Interviewer: The target is the iron-sulfur cluster insertion protein ErpA from a Deltaproteobacteria bacterium.

Target sequence: MSLMTVTESAAQQIKRLLDQEGKTETHALRMKVVGGGCSGLQYQLAFDDRRRDEDSELESNGVRVLVDEKSALYLVGTTLDYVDTLMESGFKIQNPNAKSTCGCGQSFGA

Starting minibinder: NRIRRVREIFKKYPSPHFEKFAERYPLDEEDELLNIINAAGQVAAKNPELRDKVREELLRLSGISEEDFEEHVSIVAKNYKAIEAAQ

A model of the two together, with the target as the first chain:
């Protein structure tokens, strides 16, 4: 059972950002759930070159992802997507067990 | 500190499943609300007899709406059951 999925669209954007920062060979995407946002929890996305013993590691569409065990309980079955429309652009996290979603706090540049 | 309060709640309503969870996933201040949600979700999944007793106290401690609290807790409870079933 895969912990979560990164769509091809999101993977392409992540690889582009890693290349822009020269981090392609050394960093993975870290996904974390932290306090904040309108519902009290929000997602945090960052690039991280450190893996801890507690981390779950996966690869989806060529992107390495790290998730700490506490966040993993919340993130099981989610999909990280990237949308680029006239109305909005940015990463979107889709949790099939969630009925409503506020935006997430993301630490990436544009 | 809300984590100290979480531990006080579980001294009053002991749960072996919560104790196993707390040993594996240290409850520290960095992720306070997530820790509260995970504790409530684990109880909802494994200790239905304690669910109502601890839920009200954890909800109050969380500082968020009941609607948001219950949605987050439901997510964790479902995932906890699914992870255990896969093992």
């Amino acid at each position: 059972m895969s912990l979560m999925t990164v769509t091809e669209s999101a993977a392409q954007q992540i690889k582009r950002l890693l290349d822009q920062e020269g981090k392609t060979e050394t960093h993975a995407l870290r996904m974390k759930v932290v306090g904040g946002g309108c519902s009290g929890l929000q997602y945090q996305l960052a690039f991280d070159d450190r893996r801890r013993d507690e981390d779950s590691e996966l690869e989806s569409n060529g992107v390495r992802v790290l998730v700490d065990e506490k966040s993993a309980l919340y993130l099981v079955g989610t999909t990280l997507d990237y949308v680029d429309t006239l109305m909005e652009s940015g990463f979107k996290i889709q949790n099939p067990n969630a009925k409503s979603t506020c935006g997430c706090g993301q630490s990436f540049g544009a | 500190n809300r984590i100290r309060r979480v531990r006080e709640i579980f001294k009053k309503y002991p749960s072996p499943h919560f104790e196993k969870f707390a040993e594996r996933y240290p409850l520290d201040e960095e992720d306070e609300l997530l820790n509260i949600i995970n504790a409530a979700g684990q109880v909802a999944a494994k200790n239905p007899e304690l669910r109502d007793k601890v839920r009200e106290e954890l909800l109050r401690l969380s500082g968020i709406s009941e609607e948001d609290f219950e949605e987050h807790v439901s997510i964790v409870a479902k995932n906890y059951k699914a992870i255990e079933a896969a093992q």

Designer: Every structure and binding effect here is a computed prediction, not an experimental measurement.

Interviewer: What happens in the first round, with Ile75Ser in the binder's fifth helix?

Designer: It comes out behind the starting design, our baseline, in the prediction. Ile75 rests against the target's Tyr74, Asn97 and Ala98, whereas serine only grazes the surface, so the likely cost is lost nonpolar packing. Binder Asp28 also loses its salt bridge to target Lys70.

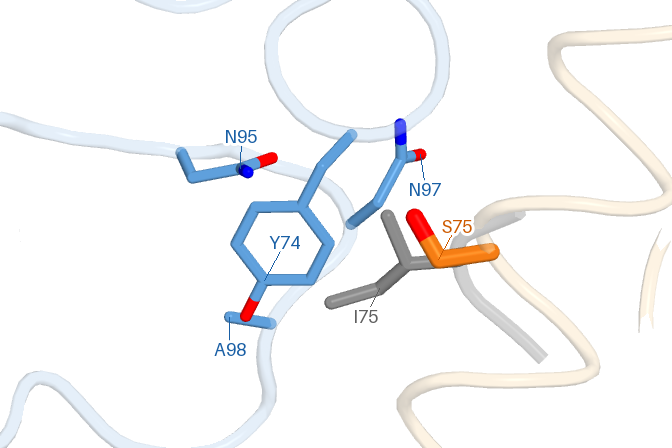
Ile75Ser near target Tyr74, Asn97 and Ala98, with the old side chain gray, the new one orange and target residues blue. Throughout, dashed lines are the polar contacts of just the one model drawn; some don't hold up in repeat predictions, and the text doesn't count them.

Interviewer: And Glu71Trp with Asn79Trp, in the same helix?

Designer: The pair is expected to be a far weaker binder. Glu71 lies against target Ala98 and Lys99 and hydrogen-bonds to the Lys99 backbone. Asn79 bonds to the target's Leu73 backbone and touches its Val76. The tryptophans yield no reliable bound arrangement, and their effects cannot be separated.

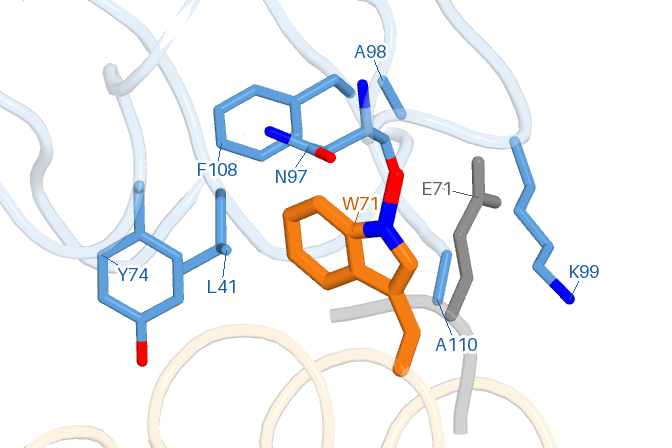
Glu71Trp with target Tyr74, Ala98 and Lys99.

Interviewer: What about Asn79Asp alone?

Designer: It falls far behind in the prediction, again without a dependable placement. Aspartate has nearly asparagine's shape but is charged and cannot donate a hydrogen bond, which suggests that the amide's bond to the target's Leu73 backbone matters.

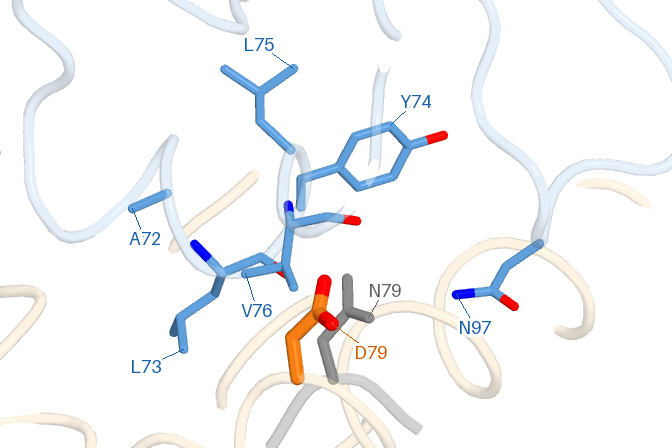
Asn79Asp laid onto the earlier design's pose, near target Leu73, Tyr74 and Val76.

Interviewer: How do Phe21Leu and Arg24Asn fare together in the second helix?

Designer: Predicted binding is about the same, so the baseline stays. Phe21 touches target Leu73 and Arg24 pairs with target Glu69, while neither replacement makes a lasting contact. Binder Tyr25 also leaves Glu69, and Asn35 loses its bond to target Lys70. The contacts don't explain why these losses are tolerated.

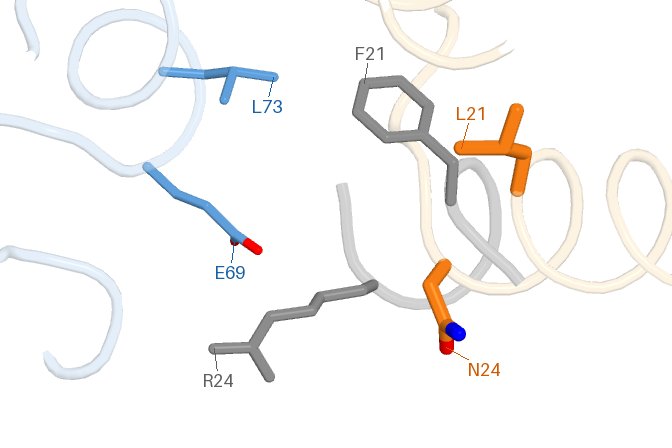
Phe21Leu and Arg24Asn with target Glu69 and Leu73.

Interviewer: What does Asn79Tyr do?

Designer: It is predicted to destabilize the complex severely, leaving the binder's position uncertain. The large ring probably cannot fit between target Leu73 and Val76 while reproducing asparagine's backbone hydrogen bond.

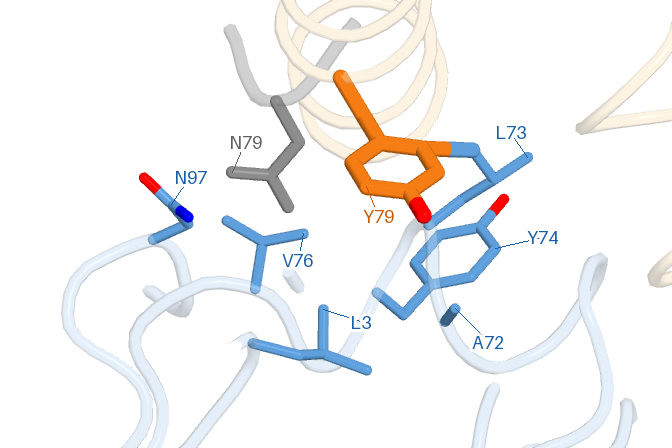
Asn79Tyr with target Leu73, Tyr74, Val76 and Asn97.

Interviewer: Suppose the binder takes Val76Trp and Asn79Glu?

Designer: That is a much poorer predicted binder, with no trustworthy pose. The binder's Val76 only brushes target Leu73 and Tyr74. Tryptophan may crowd them, but the amide at 79 disappears too, so neither edit can be singled out.

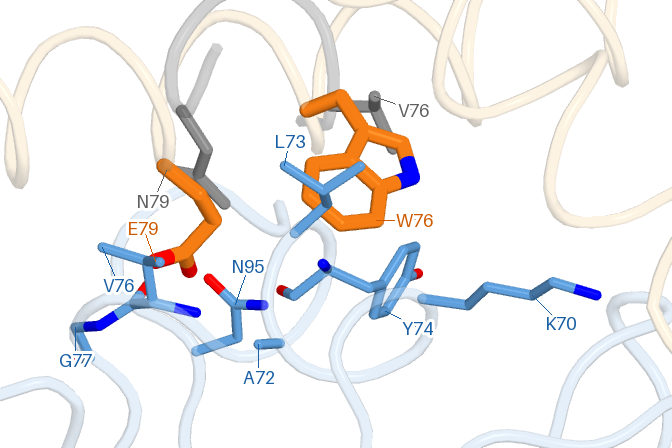
Val76Trp and Asn79Glu laid onto the earlier design's pose, near target Leu73, Tyr74 and Val76.

Interviewer: What comes of Ile64Leu with Ala82Lys?

Designer: The pair comes out ahead in the prediction and becomes the baseline. In the loop at binder position 64, leucine skims target Ser39 and Gly40 just as isoleucine does. Lys82, in the fifth helix, just reaches target Asn97, where alanine has no lasting contact. Such faint changes don't explain the gain or show which edit supplies it.

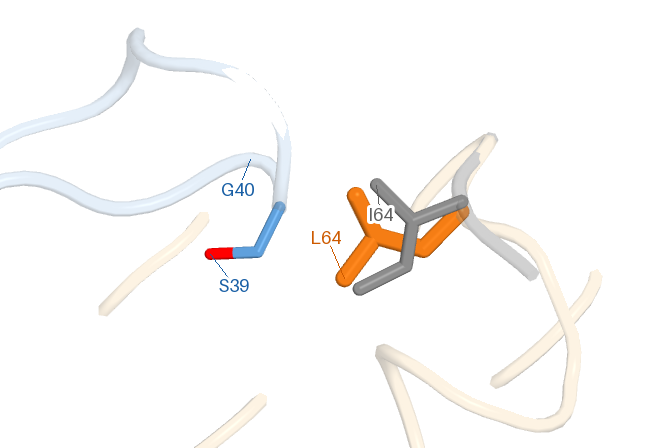
Ile64Leu beside target Ser39 and Gly40.

Interviewer: How about reversing a charge with Asp68Arg?

Designer: The prediction is essentially level, and Asp68 stays. Both side chains lie against target Ser39 from the fifth helix, so charge seems to matter little beside this neutral loop residue.

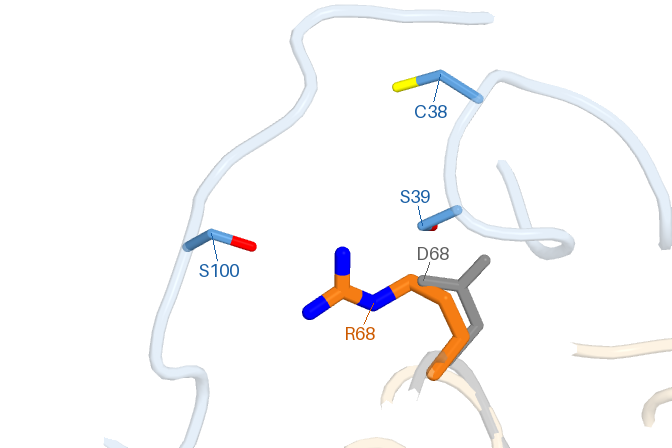
Asp68Arg with target Cys38, Ser39 and Ser100.

Interviewer: And Tyr25Arg, in the loop after the second helix?

Designer: The modelled interface deteriorates. Tyr25 sits against target Glu69 and Leu73. Arginine forms a salt bridge with Glu69 and reaches target Glu54, but leaves Leu73 and brings positive charge close to target Lys70. Binder Phe21 also leaves Leu73, and the Asp28 salt bridge breaks. The new ion pair apparently cannot make up for the ring's packing.

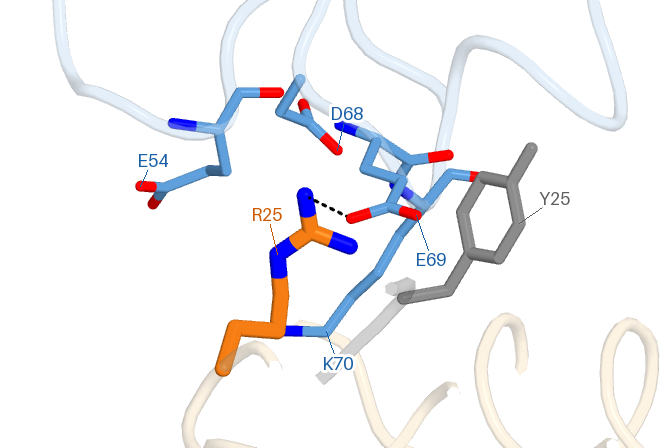
Tyr25Arg near target Glu54, Glu69 and Lys70, with the old binder laid onto the new pose.

Interviewer: What does Lys78Arg change?

Designer: Predicted binding hardly moves, so Lys78 remains. From the fifth helix, lysine just grazes target Asn97, while arginine settles against it and hydrogen-bonds to its backbone. That bond may gain little over bonding to water.

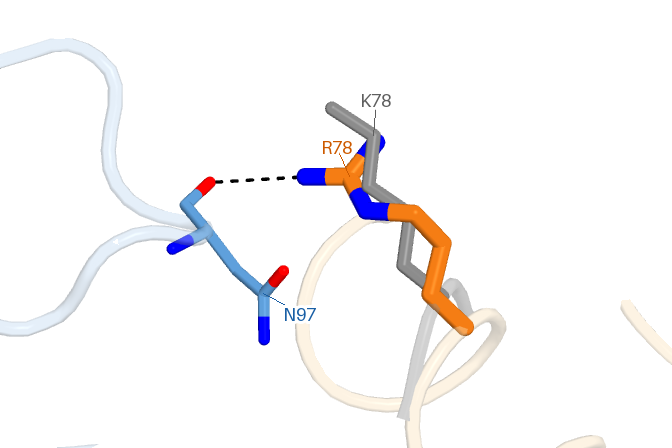
Lys78Arg beside target Asn97.

Interviewer: What if Phe21Trp accompanies Ile75Ser?

Designer: The combination is expected to be a weaker binder. Trp21 keeps the contact with target Leu73 and adds Lys70, and binder Ile37 gains packing on target Leu41 and Tyr74. But Ser75 gives up isoleucine's hold on Tyr74, Asn97 and Ala98, and binder Asp28 and Asn38 lose their bonds to Lys70. Ile75Ser also trails alone, making it the likelier cause.

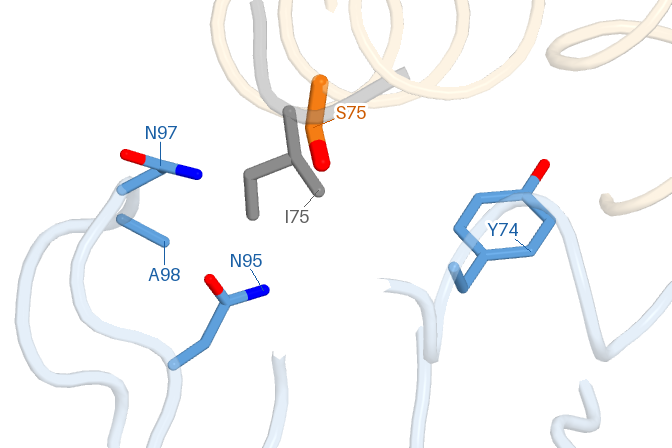
Ile75Ser with target Tyr74, Asn97 and Ala98.

Interviewer: How does Asp31Asn fare, in the loop before the third helix?

Designer: The modelled interface improves, and this edit joins the baseline. Aspartate forms a salt bridge with target Lys32, while asparagine instead hydrogen-bonds to the backbone of target Val33. A neutral amide bonded to a strand plausibly fixes the loop more precisely than a charge paired with a flexible lysine.

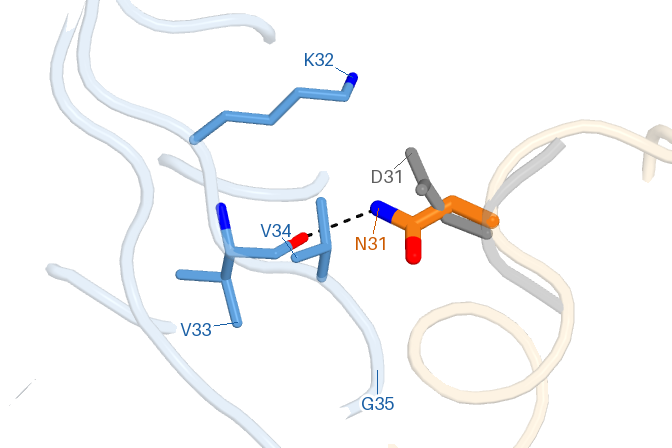
Asp31Asn with target Lys32, Val33 and Val34.

Interviewer: And Pro26Tyr, earlier in that loop?

Designer: It lands far behind in the prediction. Pro26 hydrogen-bonds through its backbone to target Lys70, whereas tyrosine has no steady contact. Binder Leu34 also parts from target Tyr74, and Lys78 from target Asn97. Proline's rigidity probably holds the backbone in position for that bond.

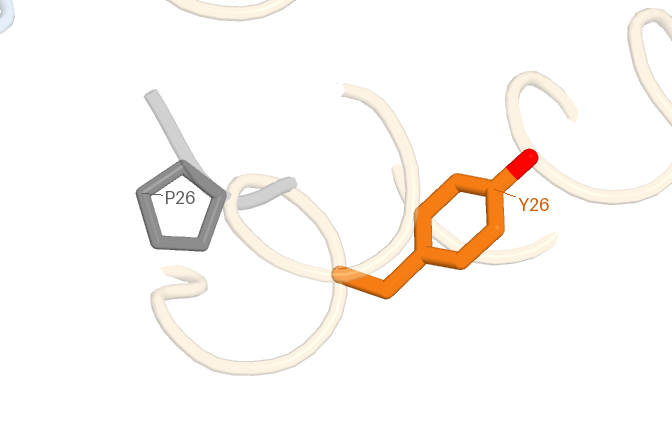
Pro26Tyr, with the old binder laid onto the new pose.

Interviewer: What about Asp28Lys, also in the loop?

Designer: The result is a much poorer predicted binder. Asp28 forms a salt bridge with target Lys70, which the new lysine scarcely reaches, and binder Asn35 loses its hydrogen bond to Lys70 as well. Replacing attraction with repulsion likely unsettles the polar groups around that target residue.

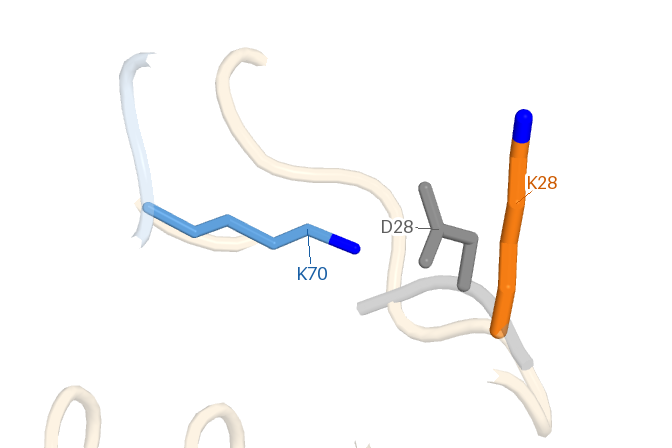
Asp28Lys with target Lys70.

Interviewer: How does Arg24Asn do alongside Asn35Tyr?

Designer: Together they are predicted to destabilize the complex greatly. Arg24's salt bridge to target Glu69 goes, as does the bond from Asn35, in the third helix, to target Lys70. Neither replacement holds a contact, binder Tyr25 leaves target Glu69 and Leu73, and Pro26 loses its backbone bond. Arg24Asn is tolerated with Phe21Leu, so suspicion falls on Asn35Tyr, though it is never tested alone.

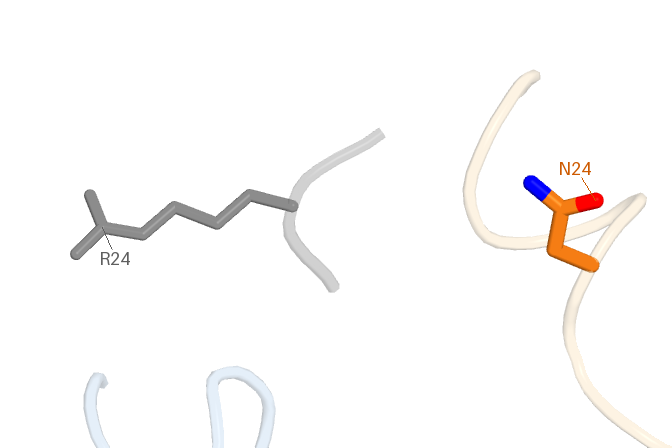
Arg24Asn, with the old binder laid onto the new pose.

Interviewer: What does Asn79Tyr do on the present baseline?

Designer: It is expected to be a far weaker binder, and no convincing pose emerges. Asn79 now hydrogen-bonds to the target's Leu73 and Tyr74 backbones and to its Asn97, while nestling against its Leu73 and Val76. A bulky ring seems unable to serve that compact network.

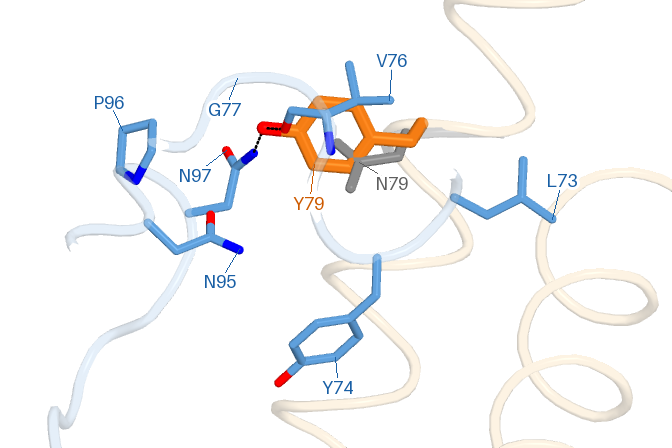
Asn79Tyr with target Leu73, Tyr74, Val76 and Asn97.

Interviewer: And Asn79Glu by itself?

Designer: The modelled interface deteriorates sharply. Glutamate still touches target Leu73 and Val76 but makes none of asparagine's hydrogen bonds, and binder His72 loses a bond to target Ser39. Binder Lys78 gains one to target Asn97, evidently too little. As with aspartate, a carboxylate seems unable to replace the amide.

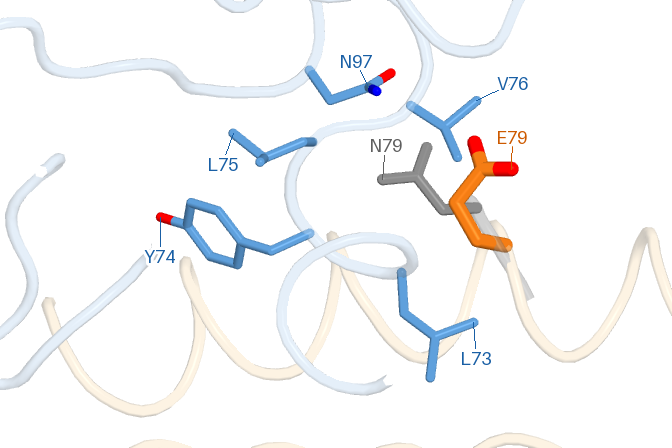
Asn79Glu with target Leu73, Tyr74, Val76 and Asn97.

Interviewer: What happens with Asn31Met and Asn38Met?

Designer: They come out behind in the prediction. Met31 leans on target Lys32 instead of bonding to the Val33 backbone. Met38, in the third helix, lies against target Lys70 and Leu73 but loses asparagine's bond to the Lys70 backbone. Nonpolar contact appears a poor trade for these hydrogen bonds, though each edit's share is unknown.

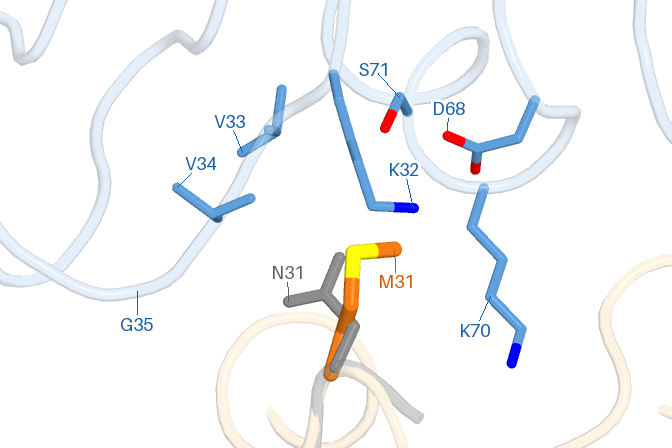
Asn31Met with target Lys32, Val33 and Lys70.

Interviewer: And Tyr25Val?

Designer: Valine makes a far poorer predicted binder. Tyrosine spans target Glu69, Lys70 and Leu73, while valine keeps no steady contact. Binder Arg24 loses its salt bridge to Glu69, and Pro26 and Asn35 lose their bonds to Lys70. Taken with the arginine result, this suggests that the broad ring supports the neighboring polar contacts.

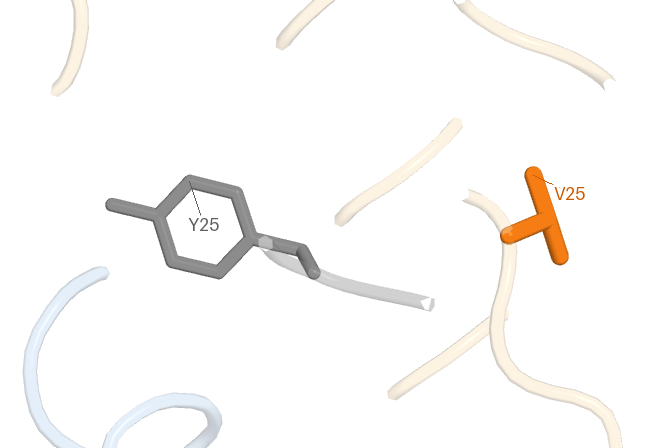
Tyr25Val, with the old binder laid onto the new pose.

Interviewer: Which design is best overall?

Designer: The baseline carrying Ile64Leu, Ala82Lys and Asp31Asn. It comes out far ahead of the start in the prediction, with a confidently modelled interface.

Final sequence: NRIRRVREIFKKYPSPHFEKFAERYPLDEENELLNIINAAGQVAAKNPELRDKVREELLRLSGLSEEDFEEHVSIVAKNYKKIEAAQ

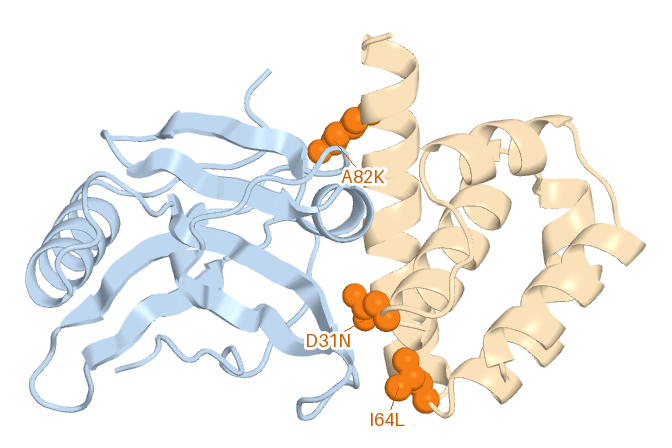
The final complex, with the target pale blue, the binder pale orange and side chains that differ from the start as orange spheres.

Interviewer: What does this target want from a binder?

Designer: The predictions favor a close fit around the target's helix from Glu69 to Tyr74. Binder position 79 wants asparagine, whose small neutral amide can bond to the backbone of target Leu73 and Tyr74. Acids and large rings there fare very badly. Position 75 favors a nonpolar side chain such as isoleucine against target Tyr74, Asn97 and Ala98. Binder Leu33, Leu34 and His72 also sit in the interface, but are untested.

Around target Lys70, the predictions favor aromatic Tyr25, rigid Pro26 and acidic Asp28, and probably the hydrogen bonds of Asn35 and Asn38. At binder position 31, they prefer asparagine bonded to the target's Val33 backbone over aspartate. Leu64 and Lys82 are favored as a pair, while binder positions 21, 24, 68 and 78 look more tolerant.

The modelled results argue against putting positive charge beside target Lys70, shrinking the binder's Tyr25 or Ile75, and trading backbone hydrogen bonds for bulk.